# Refining a minibinder against a Wzt C-terminal domain-containing protein

The target was a Wzt C-terminal domain-containing protein from unclassified Candidatus Melainabacteria, possibly a single domain of it. Its binding site consisted mostly of β-strands, which presented hydrophobic and polar side chains alongside exposed backbone groups.

Target sequence: MVSPSLLPRHNIGAICSQVSFDKVTHAVHLLNIQNVFQTPTLPATLSQFVVANQWTNAQGNFLQQLEIYTPSGQLLAERKNQFTITSSPPISCHWCIDSFSMMLTLRETGVYFVTISIGRLEGPMESVCNIPFECRLVPVQSAG

Starting binder, 79 residues: MEEKLIANLTIDEAIEYLKKLMEEYPDDKEAQMDAQQPIAYYEAGMADYYPKELFPISLEDGTKLSLKLKDGKIEIYKR

The predicted pose of the binder on its target:
């Protein structure tokens, strides 16, 4: 039996439009990974916004905290996921998928952050990742 | 607290059920967040990723739902 660390290792974090799983190959597909969102107007609600996080090298029960912060530091969204990694082989992994599609309304241009933290159910949370994304205002074509 | 089985749906039917539920509670932020999670996993083809997982959904009227995969179908429970 392999005894991995007390907390899982954060291996992958990405903002994408969609996730799919190939049951034949067991591959997880992260589709349209991007970190820049352009809009002609604000406020703008993002139609496709999914955050995927892969956790590895642990066994047990854990809590993921995901927070999204605006450029001005305001909490825009959050989600907690309790999950269990039961695999005992040397390589174990777990994907947390968090959809905010049609639910994130951006009101500022600039850099936002998706902050990922992990902990045991009764333990302290550790921040392990900040995934930046930018909102850019694309001017409406002027009379030209 | 006793759970009552209220639906037994294919995965595609469960997605439609959850999307309709979101339309019925458009201002219920908690229900919107709760319902999007199983939709995300089901649309990803990962419904059996958590075969014993219950996706709890709390509605603003006090109704509590949960979803689990059993025998290739999505069971919806009310409590």

All structures and binding effects described here were computed, not measured, and may be mistaken.

At the start, the binder's second helix ran from target M103 and R79, past I97, to V19 and F21. The loop after that helix reached target F21, K23, H94, W95 and I97. Each candidate was made from, and compared with, the working design, meaning the best design up to that point.

## The loop after the second helix

Q36S/E43D/D48F/Y50F: predicted binding deteriorated relative to the starting design. The candidate could not be placed reliably on the target, so only the old contacts offered clues. Binder D48 had formed a salt bridge with target K23, Y50 had hydrogen-bonded to target H94, and Q36 to target S99. Phenylalanine has neither a charge nor a hydroxyl, and serine has less reach than glutamine, so lost polar contacts were a plausible cause. Binder E43 had made no lasting contact.

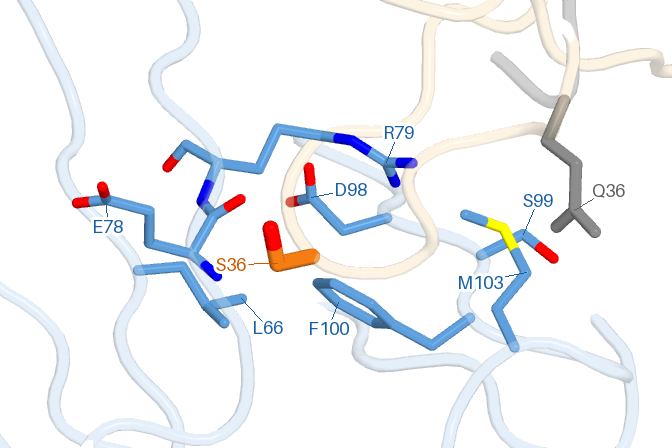
Q36S is overlaid on the earlier pose near target S99, F100 and M103, with the old side chain gray, the new one orange and target residues blue. In every panel, a dashed line is a polar contact in that particular model; the text follows the consensus of the predictions, so the two can differ.

In our computations, M46F/K52Q/E53Q/P56V was predicted to strengthen binding, and it became the working design. Binder M46 had rested against target F21 and I97; the phenylalanine kept those partners and added V28 and W95, as suits a broad ring on a hydrophobic patch. At previously unengaged positions, binder Q52 met target T84, and binder Q53 hydrogen-bonded to target N81 and H94. Binder V56 stayed out of steady contact. Elsewhere, hydrogen bonds rearranged and binder D34 gained a salt bridge to target R79. No single edit could be given the credit.

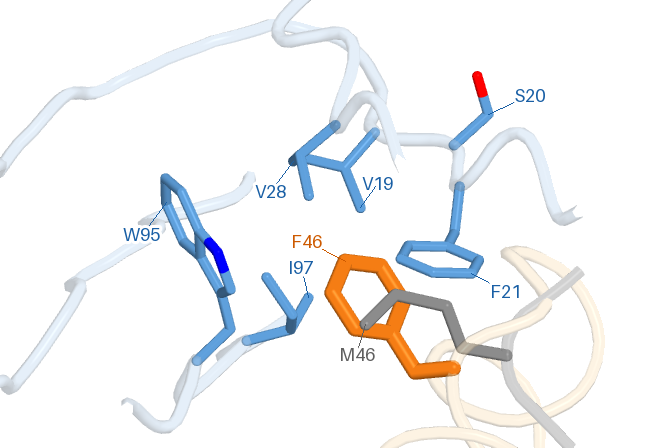
M46F is shown with target F21, V28, W95 and I97.

## The helix face along the target strands

Next, Q37L/A40S/F46H/Q53H was examined. Modelled binding was greatly diminished, and no dependable bound arrangement emerged. Leucine removed the amide of binder Q37, a residue that had hydrogen-bonded to the backbone of target S99. Histidine put a more polar ring at binder position 46 and changed the group that position 53 offered to target N81 and H94. Binder A40 had only grazed target S99. The effects could not be separated in this candidate.

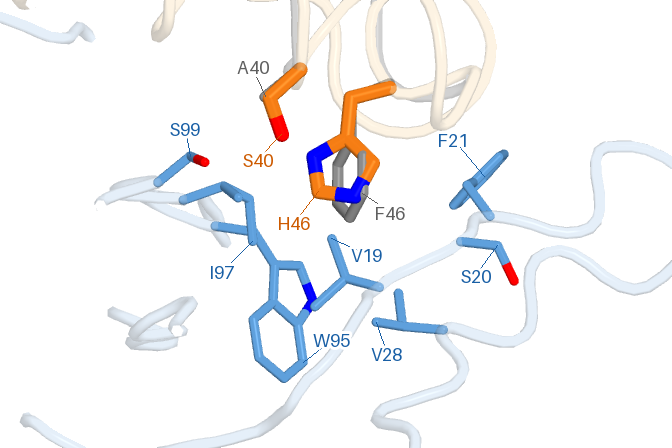
F46H and A40S are overlaid on the earlier pose beside target F21, W95, I97 and S99.

For the D34S variant, binding was expected to be far weaker than the working design's. Binder D34 had paired with target R79, and the shorter, neutral serine could not form that salt bridge. Although the candidate's placement was uncertain, this lone edit suggested that a negative charge beside the arginine mattered.

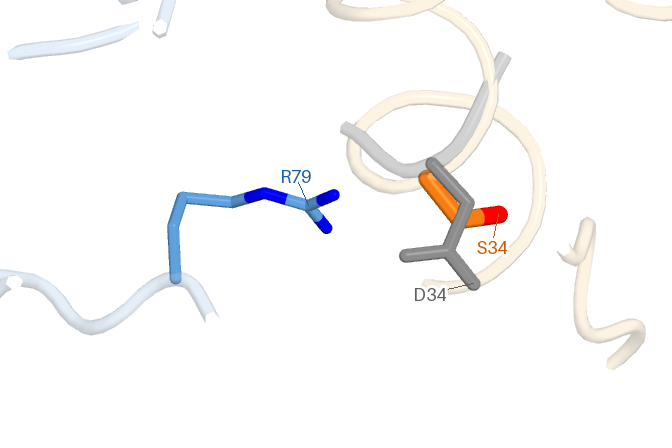
D34S is overlaid on the earlier pose next to target R79.

A44V: computed binding declined, and the working design kept its alanine. Binder A44 had lain against target V19 and shared a backbone hydrogen bond with target F21. Valine lost these contacts and merely brushed F21, while binder Q37 moved from target R79 and S99 to D98. In this setting, the branched side chain apparently disturbed the seating of the helix without adding useful packing.

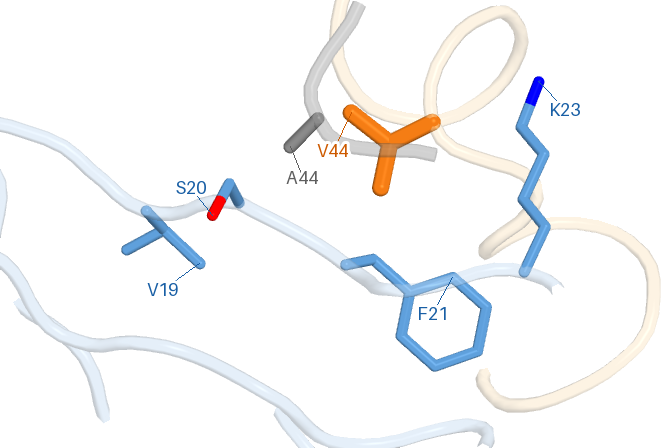
A44V is shown with target V19, S20, F21 and K23.

Our calculations predicted that Q32Y/Q37H/Y41E/Q52M would weaken binding severely. They gave no trustworthy complex. Binder Y41 had covered target I97 and hydrogen-bonded to the backbone of W95, a role for which a charged glutamate seemed poorly suited. However, the edits also replaced binder Q37 near target R79 and S99, Q52 against target T84, and Q32 at the fringe of target M103, so the cause remained open.

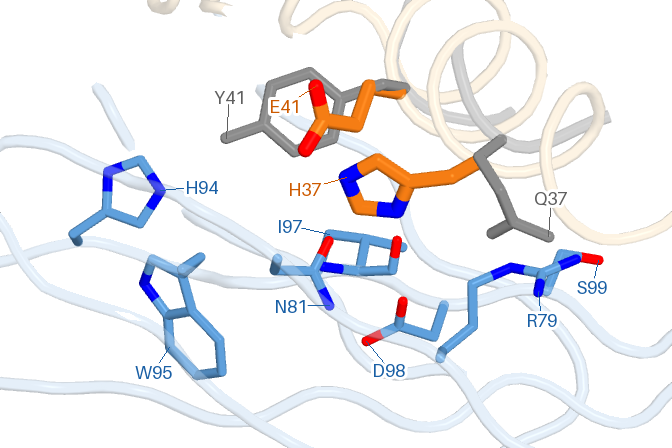
Q37H and Y41E are shown with target R79, H94, W95, I97 and S99.

The next candidate carried P38A. Predicted binding was sharply reduced by it. Binder P38 had no persistent contact with the target, and the variant had no reliable placement, so contacts did not explain the result. Proline restricts the backbone and often bends a helix; it may have shaped this one so that its neighbors met the target.

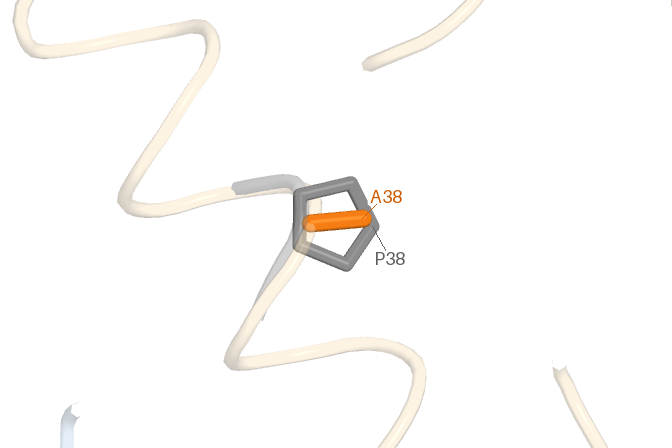
P38A is shown with no target residue near enough to be drawn.

## Polar contacts and backbone pairing

For the Q36N/Q52G variant, we expected stronger binding than the working design's, and both edits were carried forward. Binder Q36 had hydrogen-bonded to target S99 and the backbone of S101. The shorter asparagine bonded to the S99 backbone instead and stayed against target M103. At binder position 52, glycine exchanged packing on target T84 for a hydrogen bond between the two backbones, perhaps because it can adopt conformations that other residues resist. Binder Q37 also shifted, bonding to target N81, D98 and the K80 backbone. Either edit, or both, could have supplied the gain.

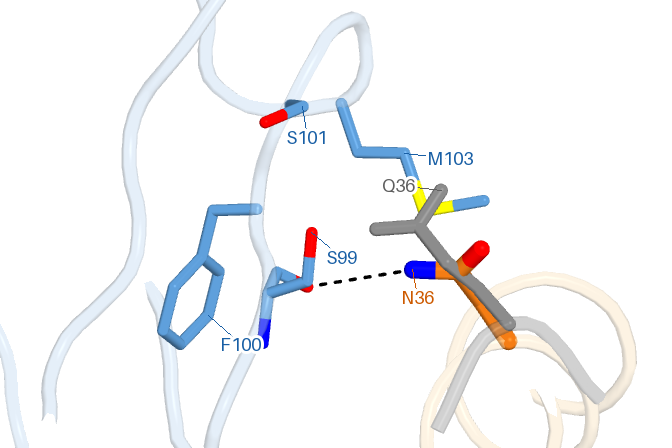
Q36N is shown with target S99, F100, S101 and M103.

L54P: predicted binding fell steeply. Binder L54 had leaned on target Q82 and paired with it backbone to backbone, whereas the variant found no convincing position. Proline lacks an amide hydrogen and fits poorly into strand-like pairing, so it probably disrupted that bond as well as removing the leucine's packing.

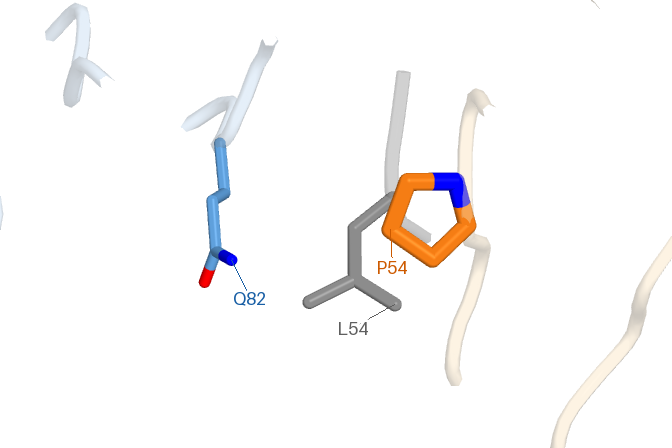
L54P is shown beside target Q82.

In our computations, A40S was predicted to leave binding essentially unchanged, and it was not adopted. Serine, like alanine, only skimmed target S99, and its hydroxyl gained no hydrogen bond to the target. Binder F46 lost a contact with target S20 at no evident cost.

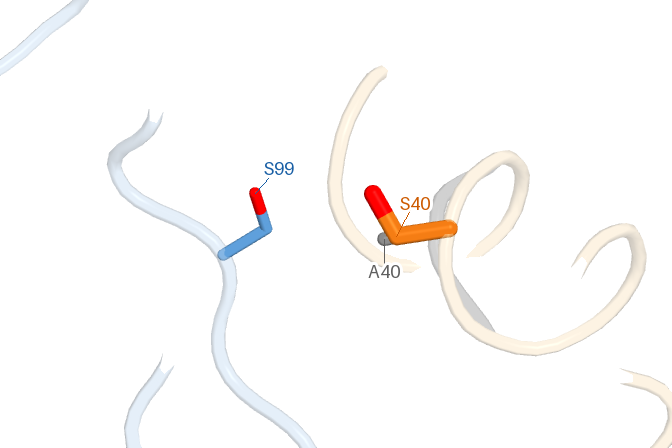
A40S is shown beside target S99.

Q37E was then examined. Modelled binding was strongly diminished by it. The glutamate formed a salt bridge with target R79, but gave up the glutamine's hydrogen bonds to target N81, D98 and the K80 backbone, and brought its negative charge close to that of D98. An amide can both donate and accept hydrogen bonds, while a carboxylate only accepts. Repulsion and the missing donor probably outweighed the new salt bridge.

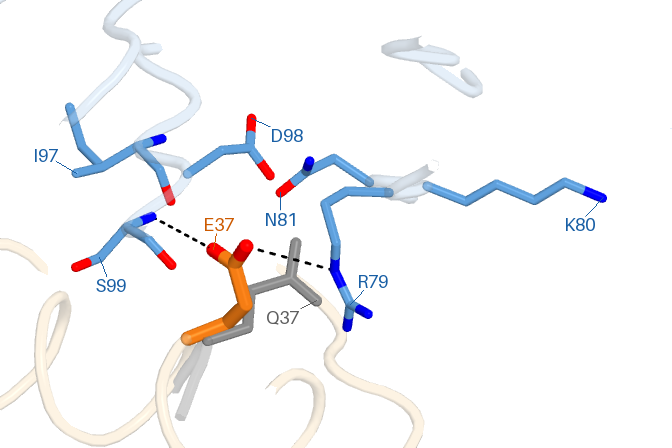
Q37E is shown among target R79, K80, N81 and D98.

## The flanks and center of the interface

For the M22D/D34E/N36L/Y49F variant, expected binding was much weaker than the working design's. No bound structure could be assigned with confidence. The edits placed an acid at binder position 22, which had lightly touched target M103, and lengthened the acid paired with target R79. They also removed the amide beside target S99 and the hydroxyl from the ring lying on target F21 and H26. Any of these might have contributed.

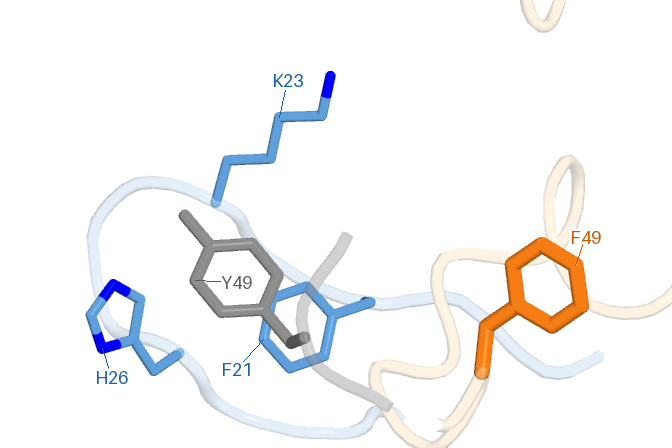
Y49F is overlaid on the earlier pose near target F21, K23 and H26.

G52S/L54S: computed binding deteriorated greatly. Binder S52 still touched target T84 and hydrogen-bonded to its backbone, but glycine's backbone-to-backbone bond was gone. Binder S54 hardly reached target Q82, losing both the packing and the backbone bond of leucine, and binder Y50 came away from target F21. The pair seemed to have loosened the loop from the target strand, though each edit's share was unknown.

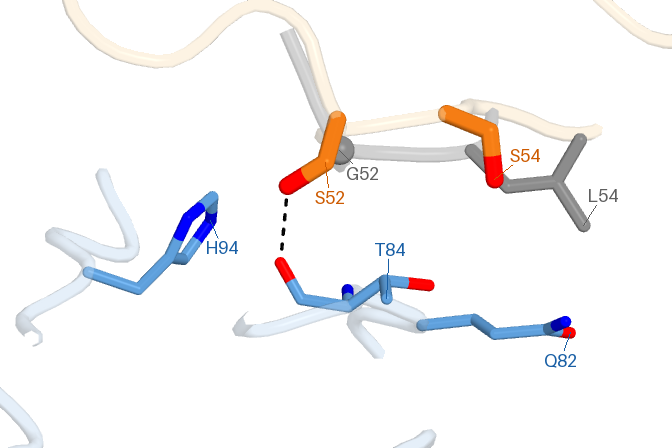
G52S and L54S are shown with target Q82, T84 and H94.

Our calculations predicted that Q32L would weaken binding drastically. Binder Q32 had made only glancing contact with target M103, and the leucine variant could not be positioned reliably. So faint a contact did not explain so large a loss. A nearby methionine was evidently no guarantee that a hydrophobic replacement would help.

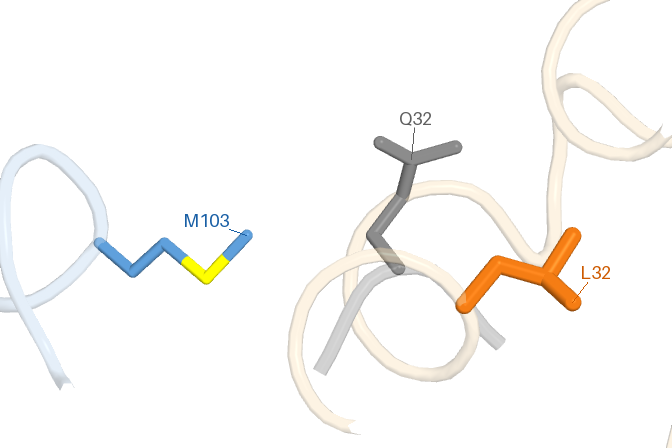
Q32L is overlaid on the earlier pose near target M103.

A44V was examined again, now in a binder carrying N36 and G52. Predicted binding was enhanced, and the edit joined the working design. Valine again lost alanine's backbone bond to target F21, but this time it nestled against target V19 and I97. Binder Y41 gained a hydrogen bond to target H94, while binder F46 and Y50 lost contacts with target S20 and F21, respectively. The intervening Q36N/Q52G edits had presumably altered the binder's seating enough for the extra methyl groups to fit.

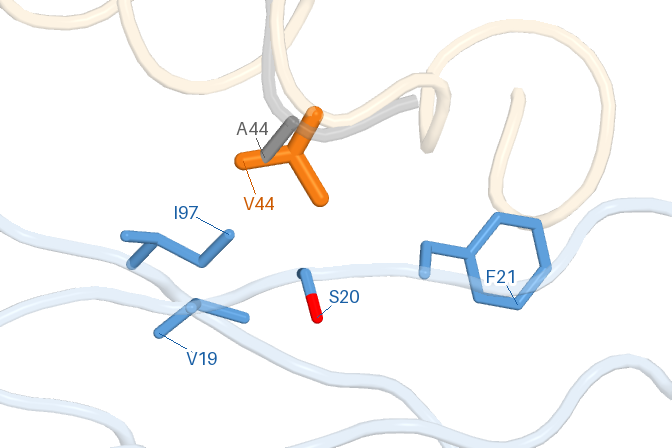
A44V is shown with target V19, S20, F21 and I97.

For the Q37T variant, we expected weaker binding, and the working design was retained. Binder Q37 by then lay against target R79 and D98 and hydrogen-bonded to D98. Threonine bonded to the backbone of target S99 instead. Although binder N36 gained a bond to S99, binder Y41 lost its bond to target H94 and binder V44 left target I97. The short, branched side chain probably could not reproduce glutamine's reach.

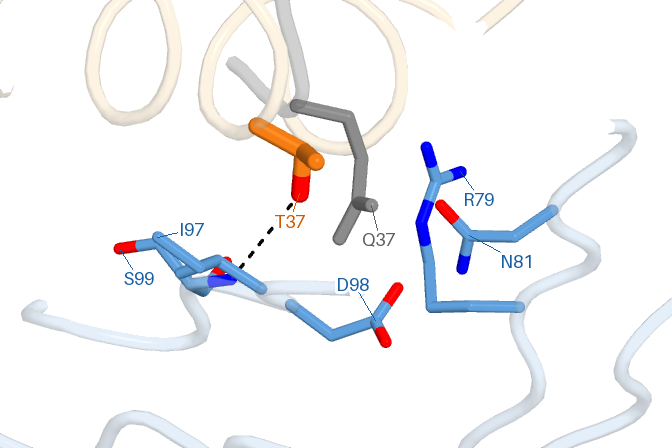
Q37T is shown with target R79, I97, D98 and S99.

## The interface as a whole

The best design differed from the start by Q36N/A44V/M46F/K52G/E53Q/P56V. It was predicted to bind far better than the starting binder, and its interface was modelled with confidence.

Final binder: MEEKLIANLTIDEAIEYLKKLMEEYPDDKEAQMDANQPIAYYEVGFADYYPGQLFVISLEDGTKLSLKLKDGKIEIYKR

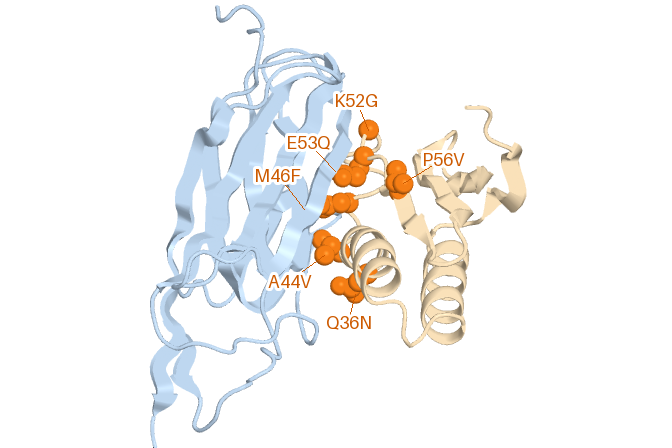
The final complex is shown with the target pale blue, the binder pale orange and the side chains that differ from the start as orange spheres.

The predictions favored hydrophobic and aromatic side chains over target V19, F21, V28, W95 and I97. Binder Y41, V44 and F46 covered this patch, flanked by Y49 and Y50, although valine helped only once N36 and G52 were present. Further along the loop, the favored design paired the backbones of binder G52 and L54 with target T84 and Q82, while the amide of binder Q53 bonded to target N81 and H94.

Around target R79, the predictions favored an acid at binder position 34, accompanied in the final model by binder E30, but a long, neutral amide at position 37, where target D98 lay close. Binder M33 and N36 covered target M103, with N36 also bonding to the target S99 backbone. Binder position 40 accepted alanine or serine.

The edits to avoid, by these predictions, were those that removed the charge at binder position 34, made position 37 acidic or short, or disrupted the loop's backbone pairing. Binder Q32 and P38 were also best left in place, despite having little or no contact with the target.